Mutating a nanobody against a carboxymuconolactone decarboxylase-like protein

The starting design was a 123-residue nanobody (VHH) against a bacterial carboxymuconolactone decarboxylase-like domain-containing protein. Every structure and binding outcome here was computed, not measured.

Target sequence: MARLCAVNLQRETPMSDLPQPDASLFGDIAPKFAQLTDEVLFADLWQRPALSPRERSLVTVAALVALYRPQQLPFHLSRALDNGLRHDELAEAIAHLAFYAGWPCAASALPLLRAATASAA

Starting nanobody: QVQLVETGGGLVQAGGSLRLSCAASGSTLSIVRVGWFRQAPGKEREFVATIQWISGNTYYADSVKGRFTISRDNGKNMVYLQMHSLKPEDTAIYYCAAFGFPFLSTSNEYNYWGQGTQVTVSS

Predicted complex (target, then binder):
Amino acid sequence: MARLCAVNLQRETPMSDLPQPDASLFGDIAPKFAQLTDEVLFADLWQRPALSPRERSLVTVAALVALYRPQQLPFHLSRALDNGLRHDELAEAIAHLAFYAGWPCAASALPLLRAATASAA
Amino acid sequence: QVQLVETGGGLVQAGGSLRLSCAASGSTLSIVRVGWFRQAPGKEREFVATIQWISGNTYYADSVKGRFTISRDNGKNMVYLQMHSLKPEDTAIYYCAAFGFPFLSTSNEYNYWGQGTQVTVSS
């Protein structure tokens, strides 16, 4: 709700009515976390050759599904598609996880996969 | 954090061409896709084109298919919108946008936006 009041700044903001990105909130309040995310997570860990980007995406999506992290799934499902996982492979992985991590987390992930697939088209 | 800066807007006669550029800086390894949007005076912002950051797959709004091409410079964190056969109805502020980390919503909406560049197509 406070973010919606701040987003209405494009009606109060003087210049171009541009939307304000939500992601700026991390850099302004947690600069060390943002730095570690950029320099260690994405620039180092994700670049290491022991697992391909495709394999890293599958591992990440599986963990987020199993831990019931819907707010991080849209990014990582979209990244998985961009790293070469197909929608049918991701759906299969989610169905597989229903039997190990529980049916509700898998069922919650499927609409997010549908949305990520539609955005990629 | 991702910062996006558009350049290349200007005044052009109908039938002409322009190339818009979007320079991405900051957390560019966390970008999944970059797109172009436009907003004409008194109208809602509308999607123009998008490119997937790694795969390079592209998608276009029907109103620009065949006239506009989105592309990415290999390794330079630059995205381009090449516009041909421009029409007066293409007149708008053009925005570069990115979908990337960190994302705080269950939607797939673009979360980084540039300041925009004006394109004016005279008849």

Numbering is sequential along each chain and follows no antibody scheme. In CDR1, Ser27 hydrogen-bonded to target Asp38, while Leu29, Ser30 and Val32 covered a patch including target Phe42, Phe75 and Arg79. In CDR2, Ile54 and Ser55 hydrogen-bonded to target Asp82. CDR3 laid Phe99, Phe101, Pro102, Phe103 and Leu104 across a largely nonpolar surface that included target Phe26, Phe42, Pro74 and Phe75. Each mutant was made from the best design so far, called the parent.

1. Val32Leu/Ser107Ala. Binder Val32 rested against target Phe75, Ser78 and Arg79; Ser107 grazed target Pro74. Relative to the parent, the pair was predicted to disfavor complex formation. No reliable pose emerged. Leucine may have been too large for the valine's site, though its effect was not isolated.

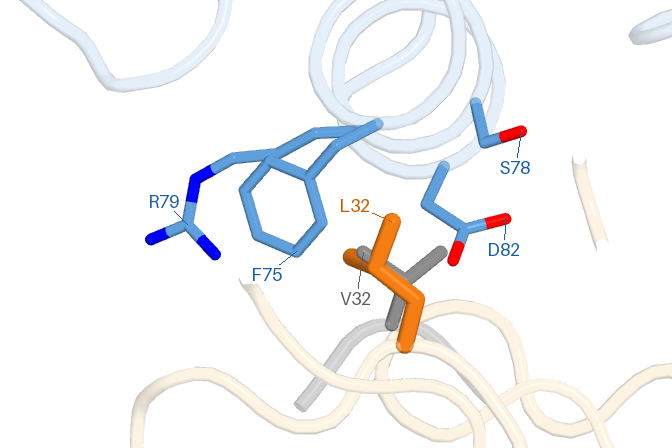
Val32Leu beside target Phe75, Ser78, Arg79 and Asp82, with the old side chain gray, the new one orange and target residues blue. These views use one predicted model apiece and draw its polar contacts as dashes; the discussion ignores those that don't recur across predictions.

2. Val32Ala/Tyr59Leu. The same valine was shortened, and binder Tyr59, which hydrogen-bonded to the backbone of target Ala120, was replaced. This variant lost predicted affinity and could not be placed with confidence. Reduced packing or the missing tyrosine hydroxyl could have been responsible.

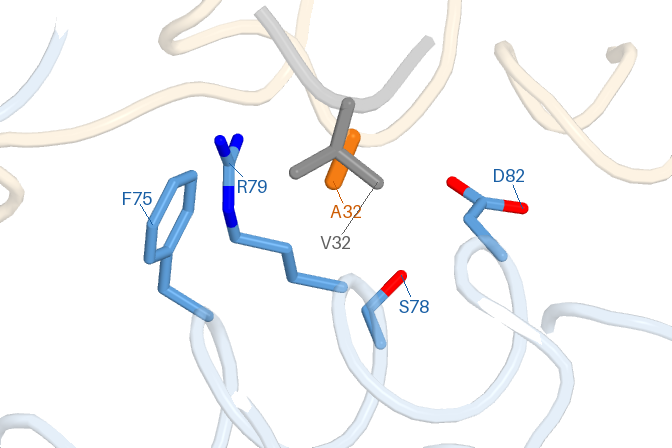
Val32Ala beside target Phe75, Ser78, Arg79 and Asp82.

3. Ile31Tyr/Phe99Lys. Binder Ile31 brushed target Arg79, and Phe99 lay against target Pro74, Phe75 and Ser78. Given these mutations, binding was expected to be greatly diminished. The pose was uncertain, but a charged lysine was plausibly a poor substitute for a ring on this mostly nonpolar patch.

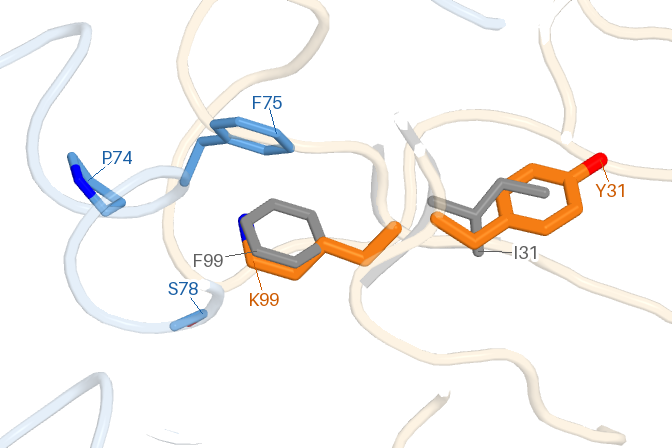
Phe99Lys and Ile31Tyr overlaid on the parent's pose, with target Pro74, Phe75 and Ser78.

4. Ser27Ala/Ser55Thr/Phe99Met. The two binder serines hydrogen-bonded to target Asp38 and Asp82, respectively, and Phe99 covered the patch around target Phe75. Of parent and mutant, the better predicted binder was the parent. No dependable pose was found. Losing the Ser27 hydroxyl or the flat Phe99 ring may have mattered.

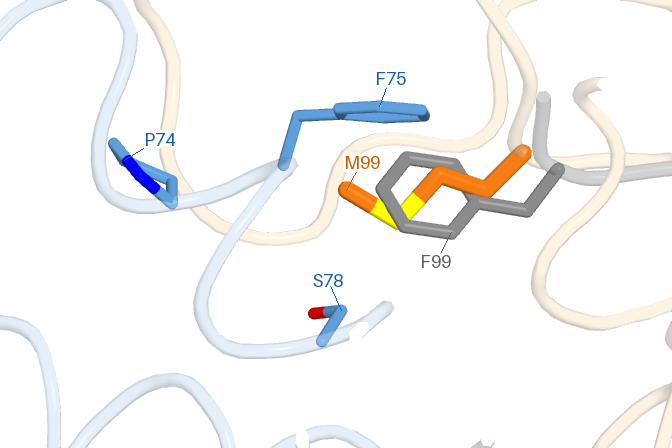
Phe99Met beside target Pro74, Phe75 and Ser78.

5. Ser30Arg/Tyr110Phe. Binder Ser30 touched target Phe42, while Tyr110 had no consistent contact. The predicted call on this pair: greatly enhanced binding. The mutant became the parent. Arg30 formed salt bridges with target Asp22 and Asp38 and lay against target Leu25 and Phe42. The pose shifted, bringing binder Phe101 onto target Leu25 and costing binder Ser55 its side-chain bond to target Asp82. Since Phe110 also made no lasting contact, arginine was the likelier cause, its long stem suiting the nonpolar residues and its positive tip the two acids.

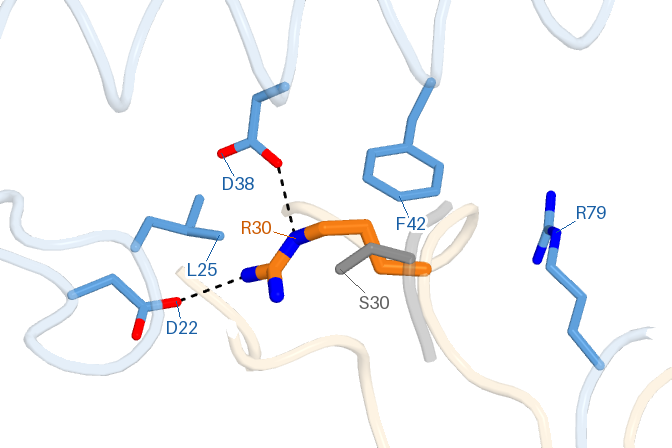
Ser30Arg among target Asp22, Leu25, Asp38, Phe42 and Arg79.

6. Leu29Phe/Ser55Pro/Pro102Thr. Binder Leu29 now touched target Ala43 and Gln47, the Ser55 backbone bonded to target Asp82, and Pro102 met target Phe75. Under these mutations, predicted affinity went down sharply. Phe29 added target Phe42 but lost a backbone bond to target Arg79, and Thr102 bonded to target Ser24. Binder positions 54 and 55 both lost their bonds to target Asp82, probably because proline has no backbone NH to donate and constrains the loop.

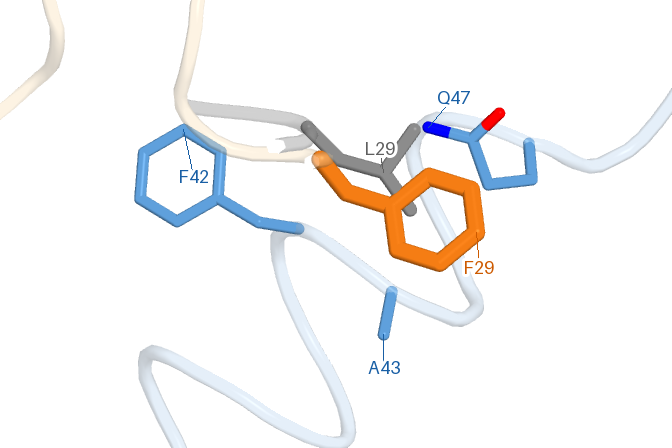
Leu29Phe beside target Phe42, Ala43 and Gln47.

7. Phe103Trp/Leu104Phe/Ser107Phe. Binder Phe103 now nestled among target Leu25, Phe26, Phe33 and Thr37, its backbone bonded to target Ser24 and Gln72. Leu104 touched target Phe26 and Gln71; Ser107 grazed target Pro74. Relative to the parent, the modelled changes seemed to strongly disfavor complex formation. All three new rings found contacts, but backbone bonds to target Ser24 and Gln71 disappeared, suggesting that the added bulk displaced CDR3.

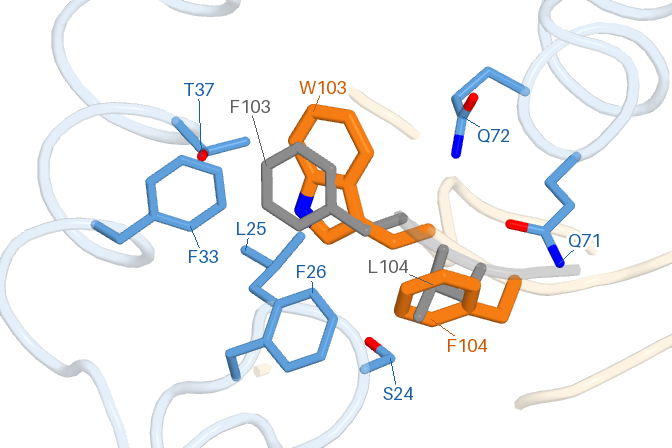
Phe103Trp and Leu104Phe with target Ser24, Leu25, Phe26, Phe33, Thr37, Gln71 and Gln72.

8. Leu29Met/Phe99Gly. Binder Leu29 leaned on target Ala43 and Gln47, and Phe99 on target Phe75. The variant lost much of its predicted affinity and had no trustworthy pose. Glycine removed the ring entirely and may also have loosened CDR3.

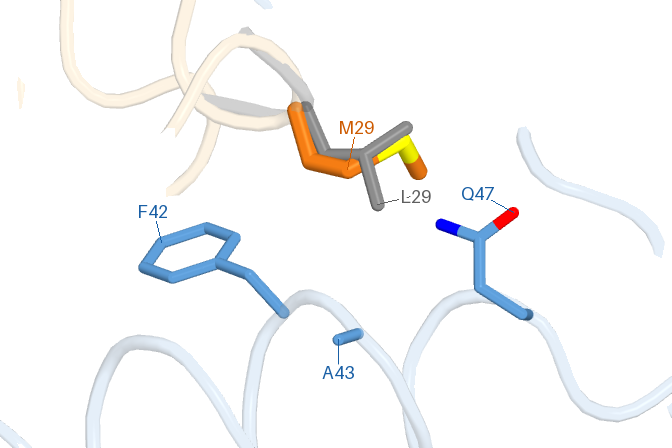
Leu29Met overlaid on the parent's pose, with target Phe42, Ala43 and Gln47.

9. Leu29Gln/Gly100Arg. Binder Leu29 contacted target Ala43 and Gln47, while Gly100 skimmed target Phe75. Given this pair, the model expected much diminished binding. Placement was unreliable. A long, charged arginine may not have fitted where glycine sat, and glutamine made position 29 more polar.

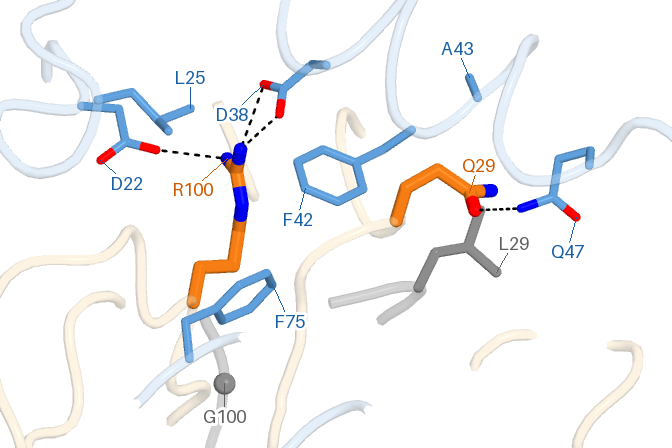
Leu29Gln and Gly100Arg with target Asp22, Leu25, Asp38, Phe42, Ala43, Gln47 and Phe75.

10. Leu29Tyr/Ile54Thr/Asn108Gly. Binder Leu29 sat on target Ala43 and Gln47, Ile54 held target Asp82 by packing and a backbone bond, and Asn108 bonded to target Ser78. Of the two designs, the better predicted binder was the mutant, which became the parent. Tyr29 kept the leucine's contacts, and Thr54 added a hydrogen bond to target Asp82. Gly108 gave up the asparagine's bond, but neighboring Ser107 gained contacts with target Ala115 and Ala116. A hydroxyl facing the carboxylate or a more flexible loop could explain the gain; neither was tested alone.

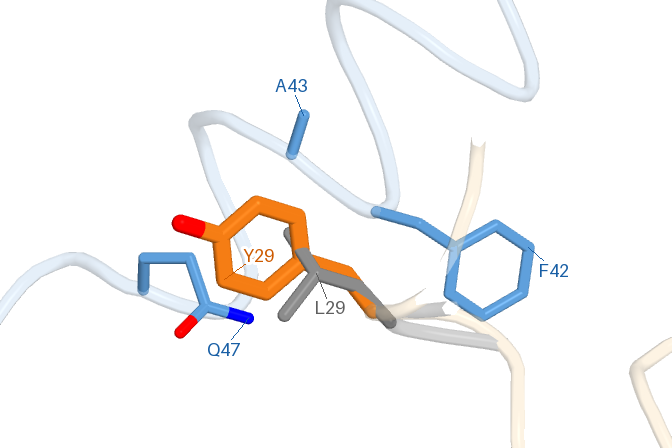
Leu29Tyr beside target Phe42, Ala43 and Gln47.

11. Phe101Arg/Ser105Arg/Tyr112Phe. Binder Phe101 lay among target Leu25, Thr37, Phe42 and Phe75. Ser105 brushed target Gln71 and Pro74, and Tyr112 bonded to target Asp22. The predicted call here: greatly reduced binding. No clear pose resulted. Putting a charge in the nonpolar Phe101 site was probably costly, as removing the Tyr112 hydroxyl may have been.

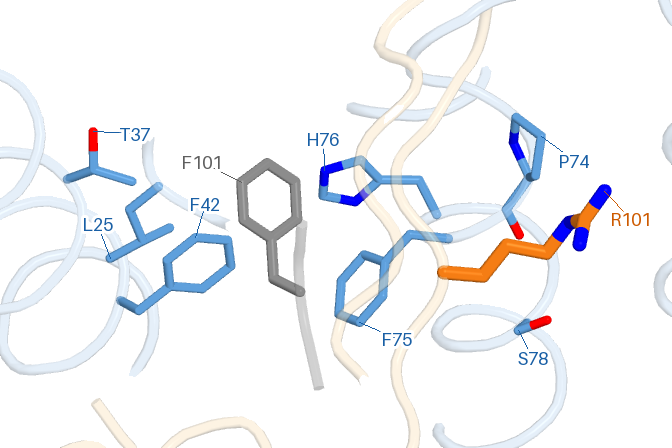
Phe101Arg overlaid on the parent's pose, with target residues including Leu25, Thr37, Phe42 and Phe75.

12. Phe99Leu/Phe101Tyr. Both binder rings pressed against target Phe75. Under these conservative mutations, computed affinity fell steeply. Leu99 only grazed target Ser78. Tyr101 kept its packing and bonded to target Gln72, but binder Phe103 lost its hold on target Ser24 and Leu25. The new bond apparently could not offset the lost ring and rearranged loop contacts.

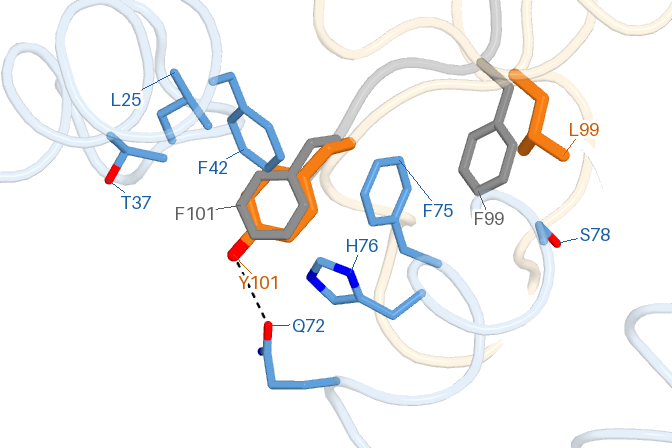
Phe101Tyr and Phe99Leu with target Leu25, Thr37, Phe42, Gln72, Phe75, His76 and Ser78.

13. Arg33Thr/Phe103Met/Asn111His. Binder Arg33 lightly touched target Ser78 and Ser119, Phe103 occupied the site around target Phe33, and Asn111 bonded to target Ser24. Relative to the parent, the set was predicted to strongly disfavor complex formation. The pose was unresolved; losing the aromatic packing or the asparagine's bond were both plausible causes.

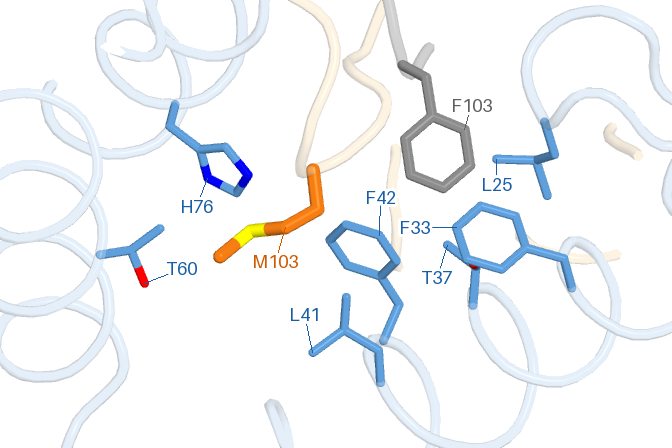
Phe103Met overlaid on the parent's pose, with target residues including Leu25, Phe33, Thr37 and Phe42.

14. Ser27Lys/Trp53His/Ser55His. Binder Ser27 bonded to target Asp38, while Trp53 grazed target Asp82 and the binder's Ser55 backbone bonded to it. This variant lost a great deal of predicted affinity and gave no convincing pose. Larger side chains in place of the serines may have disturbed the close approach to both aspartates.

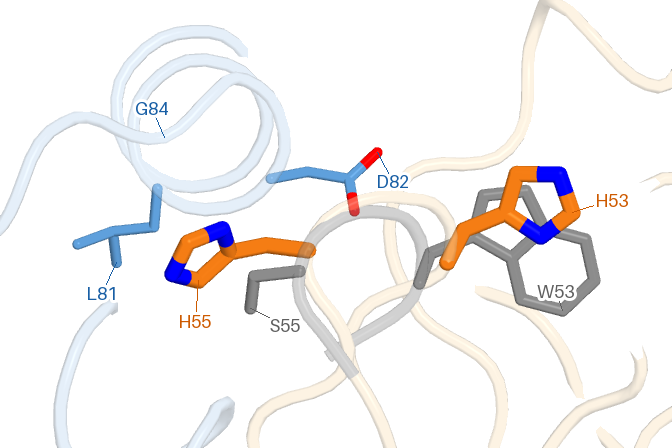
Ser55His and Trp53His beside target Leu81, Asp82 and Gly84.

15. Thr54Ala/Ser55Asn/Tyr59Arg. Binder Thr54 and Ser55 both bonded to target Asp82, and Tyr59 rested on target Ala120. Given these changes, expected binding was far weaker. The complex could not be modelled reliably. Alanine lacks the threonine's hydroxyl, which may have accounted for part of the loss.

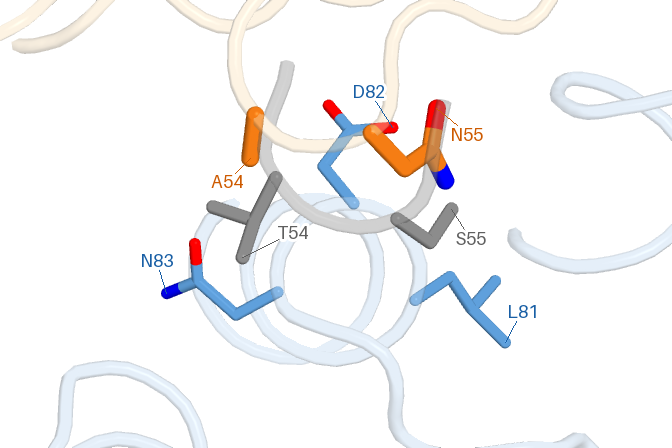
Thr54Ala and Ser55Asn beside target Leu81, Asp82 and Asn83.

16. Tyr59Gly/Phe103Val. Binder Tyr59 touched target Ala120, and Phe103 reached target Leu25, Phe26, Phe33 and Thr37. Between parent and mutant, the prediction favored the parent. The pose shifted, leaving Gly59 without a stable contact and Val103 against target Phe75 instead. Valine was probably too short to fill the ring's site.

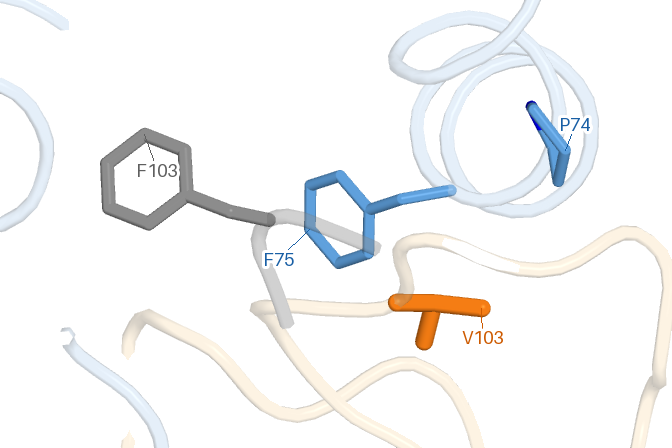
Phe103Val with target Pro74 and Phe75, the parent overlaid on the mutant's pose.

17. Tyr29Asn/Tyr59Phe/Phe99Leu. Binder Tyr29 covered target Ala43 and Gln47, Tyr59 met target Ala120, and Phe99 met target Phe75. The predicted call: strongly reduced binding. Asn29 kept only the backbone bond to target Arg79, Phe59 moved to target Ala121, and Leu99 had no persistent contact. Lost packing at binder positions 29 and 99 was the likely cost.

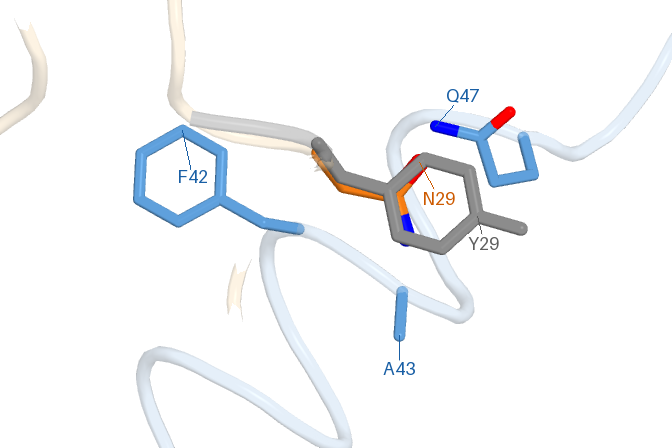
Tyr29Asn beside target Phe42, Ala43 and Gln47.

18. Tyr29Ser/Gln52Phe/Gly108Asn. Binder Tyr29 lay over target Ala43 and Gln47; Gln52 and Gly108 just reached target Asp82 and Ser119, respectively. Under this set, modelled affinity dropped markedly. Ser29 lost the packing, Phe52 lay against target Asp82, and Asn108 grazed target Ala115. Bonds to the backbones of target Ser24 and Ala116 also vanished. A nonpolar ring beside a carboxylate was probably poor compensation.

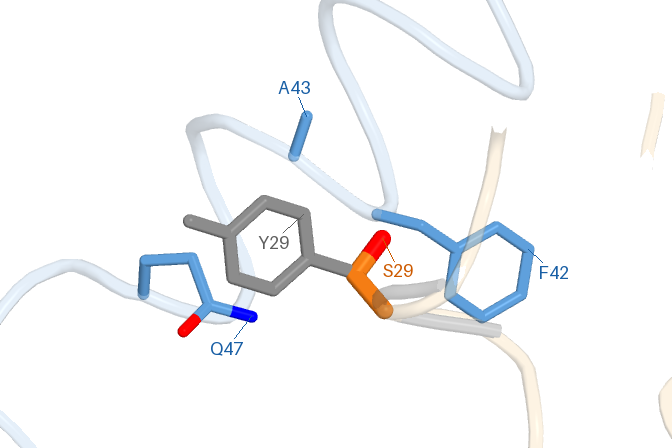
Tyr29Ser beside target Phe42, Ala43 and Gln47.

The best design was mutant 10, carrying Leu29Tyr/Ser30Arg/Ile54Thr/Asn108Gly/Tyr110Phe. It was predicted to bind far better than the starting design, with moderate confidence in its modelled interface.

Final nanobody: QVQLVETGGGLVQAGGSLRLSCAASGSTYRIVRVGWFRQAPGKEREFVATIQWTSGNTYYADSVKGRFTISRDNGKNMVYLQMHSLKPEDTAIYYCAAFGFPFLSTSGEFNYWGQGTQVTVSS

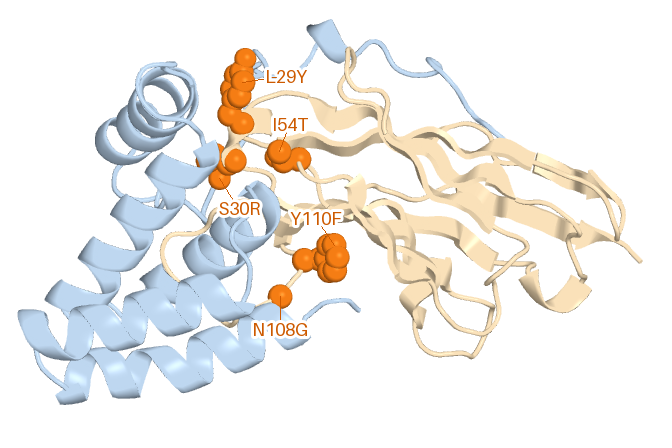
The whole final complex, with the target pale blue, the binder pale orange and side chains that differ from the start as orange spheres.

The predictions favored an aromatic core flanked by polar contacts to the target's aspartates, although mutations always came in groups, so each position's preference is an inference. In the core, they favored phenylalanine at binder positions 99, 101 and 103, covering target Leu25, Phe26, Phe33, Phe42 and Phe75. Around it, they favored a long, positive Arg30 between target Asp22 and Asp38, and hydroxyls on Ser27, Thr54 and Tyr112 for target Asp38, Asp82 and Asp22, respectively. The preferred binder also had a compact Val32, a small Ser55 with its backbone NH available, and a Tyr29 large enough to reach target Ala43 and Gln47.

The predictions argued against charges at binder positions 99 to 101, small polar residues at 29, and proline or added bulk at 55. They also discouraged replacing any core phenylalanine, even with another aromatic residue: every mutant that did so was predicted to bind worse, including those that made new contacts.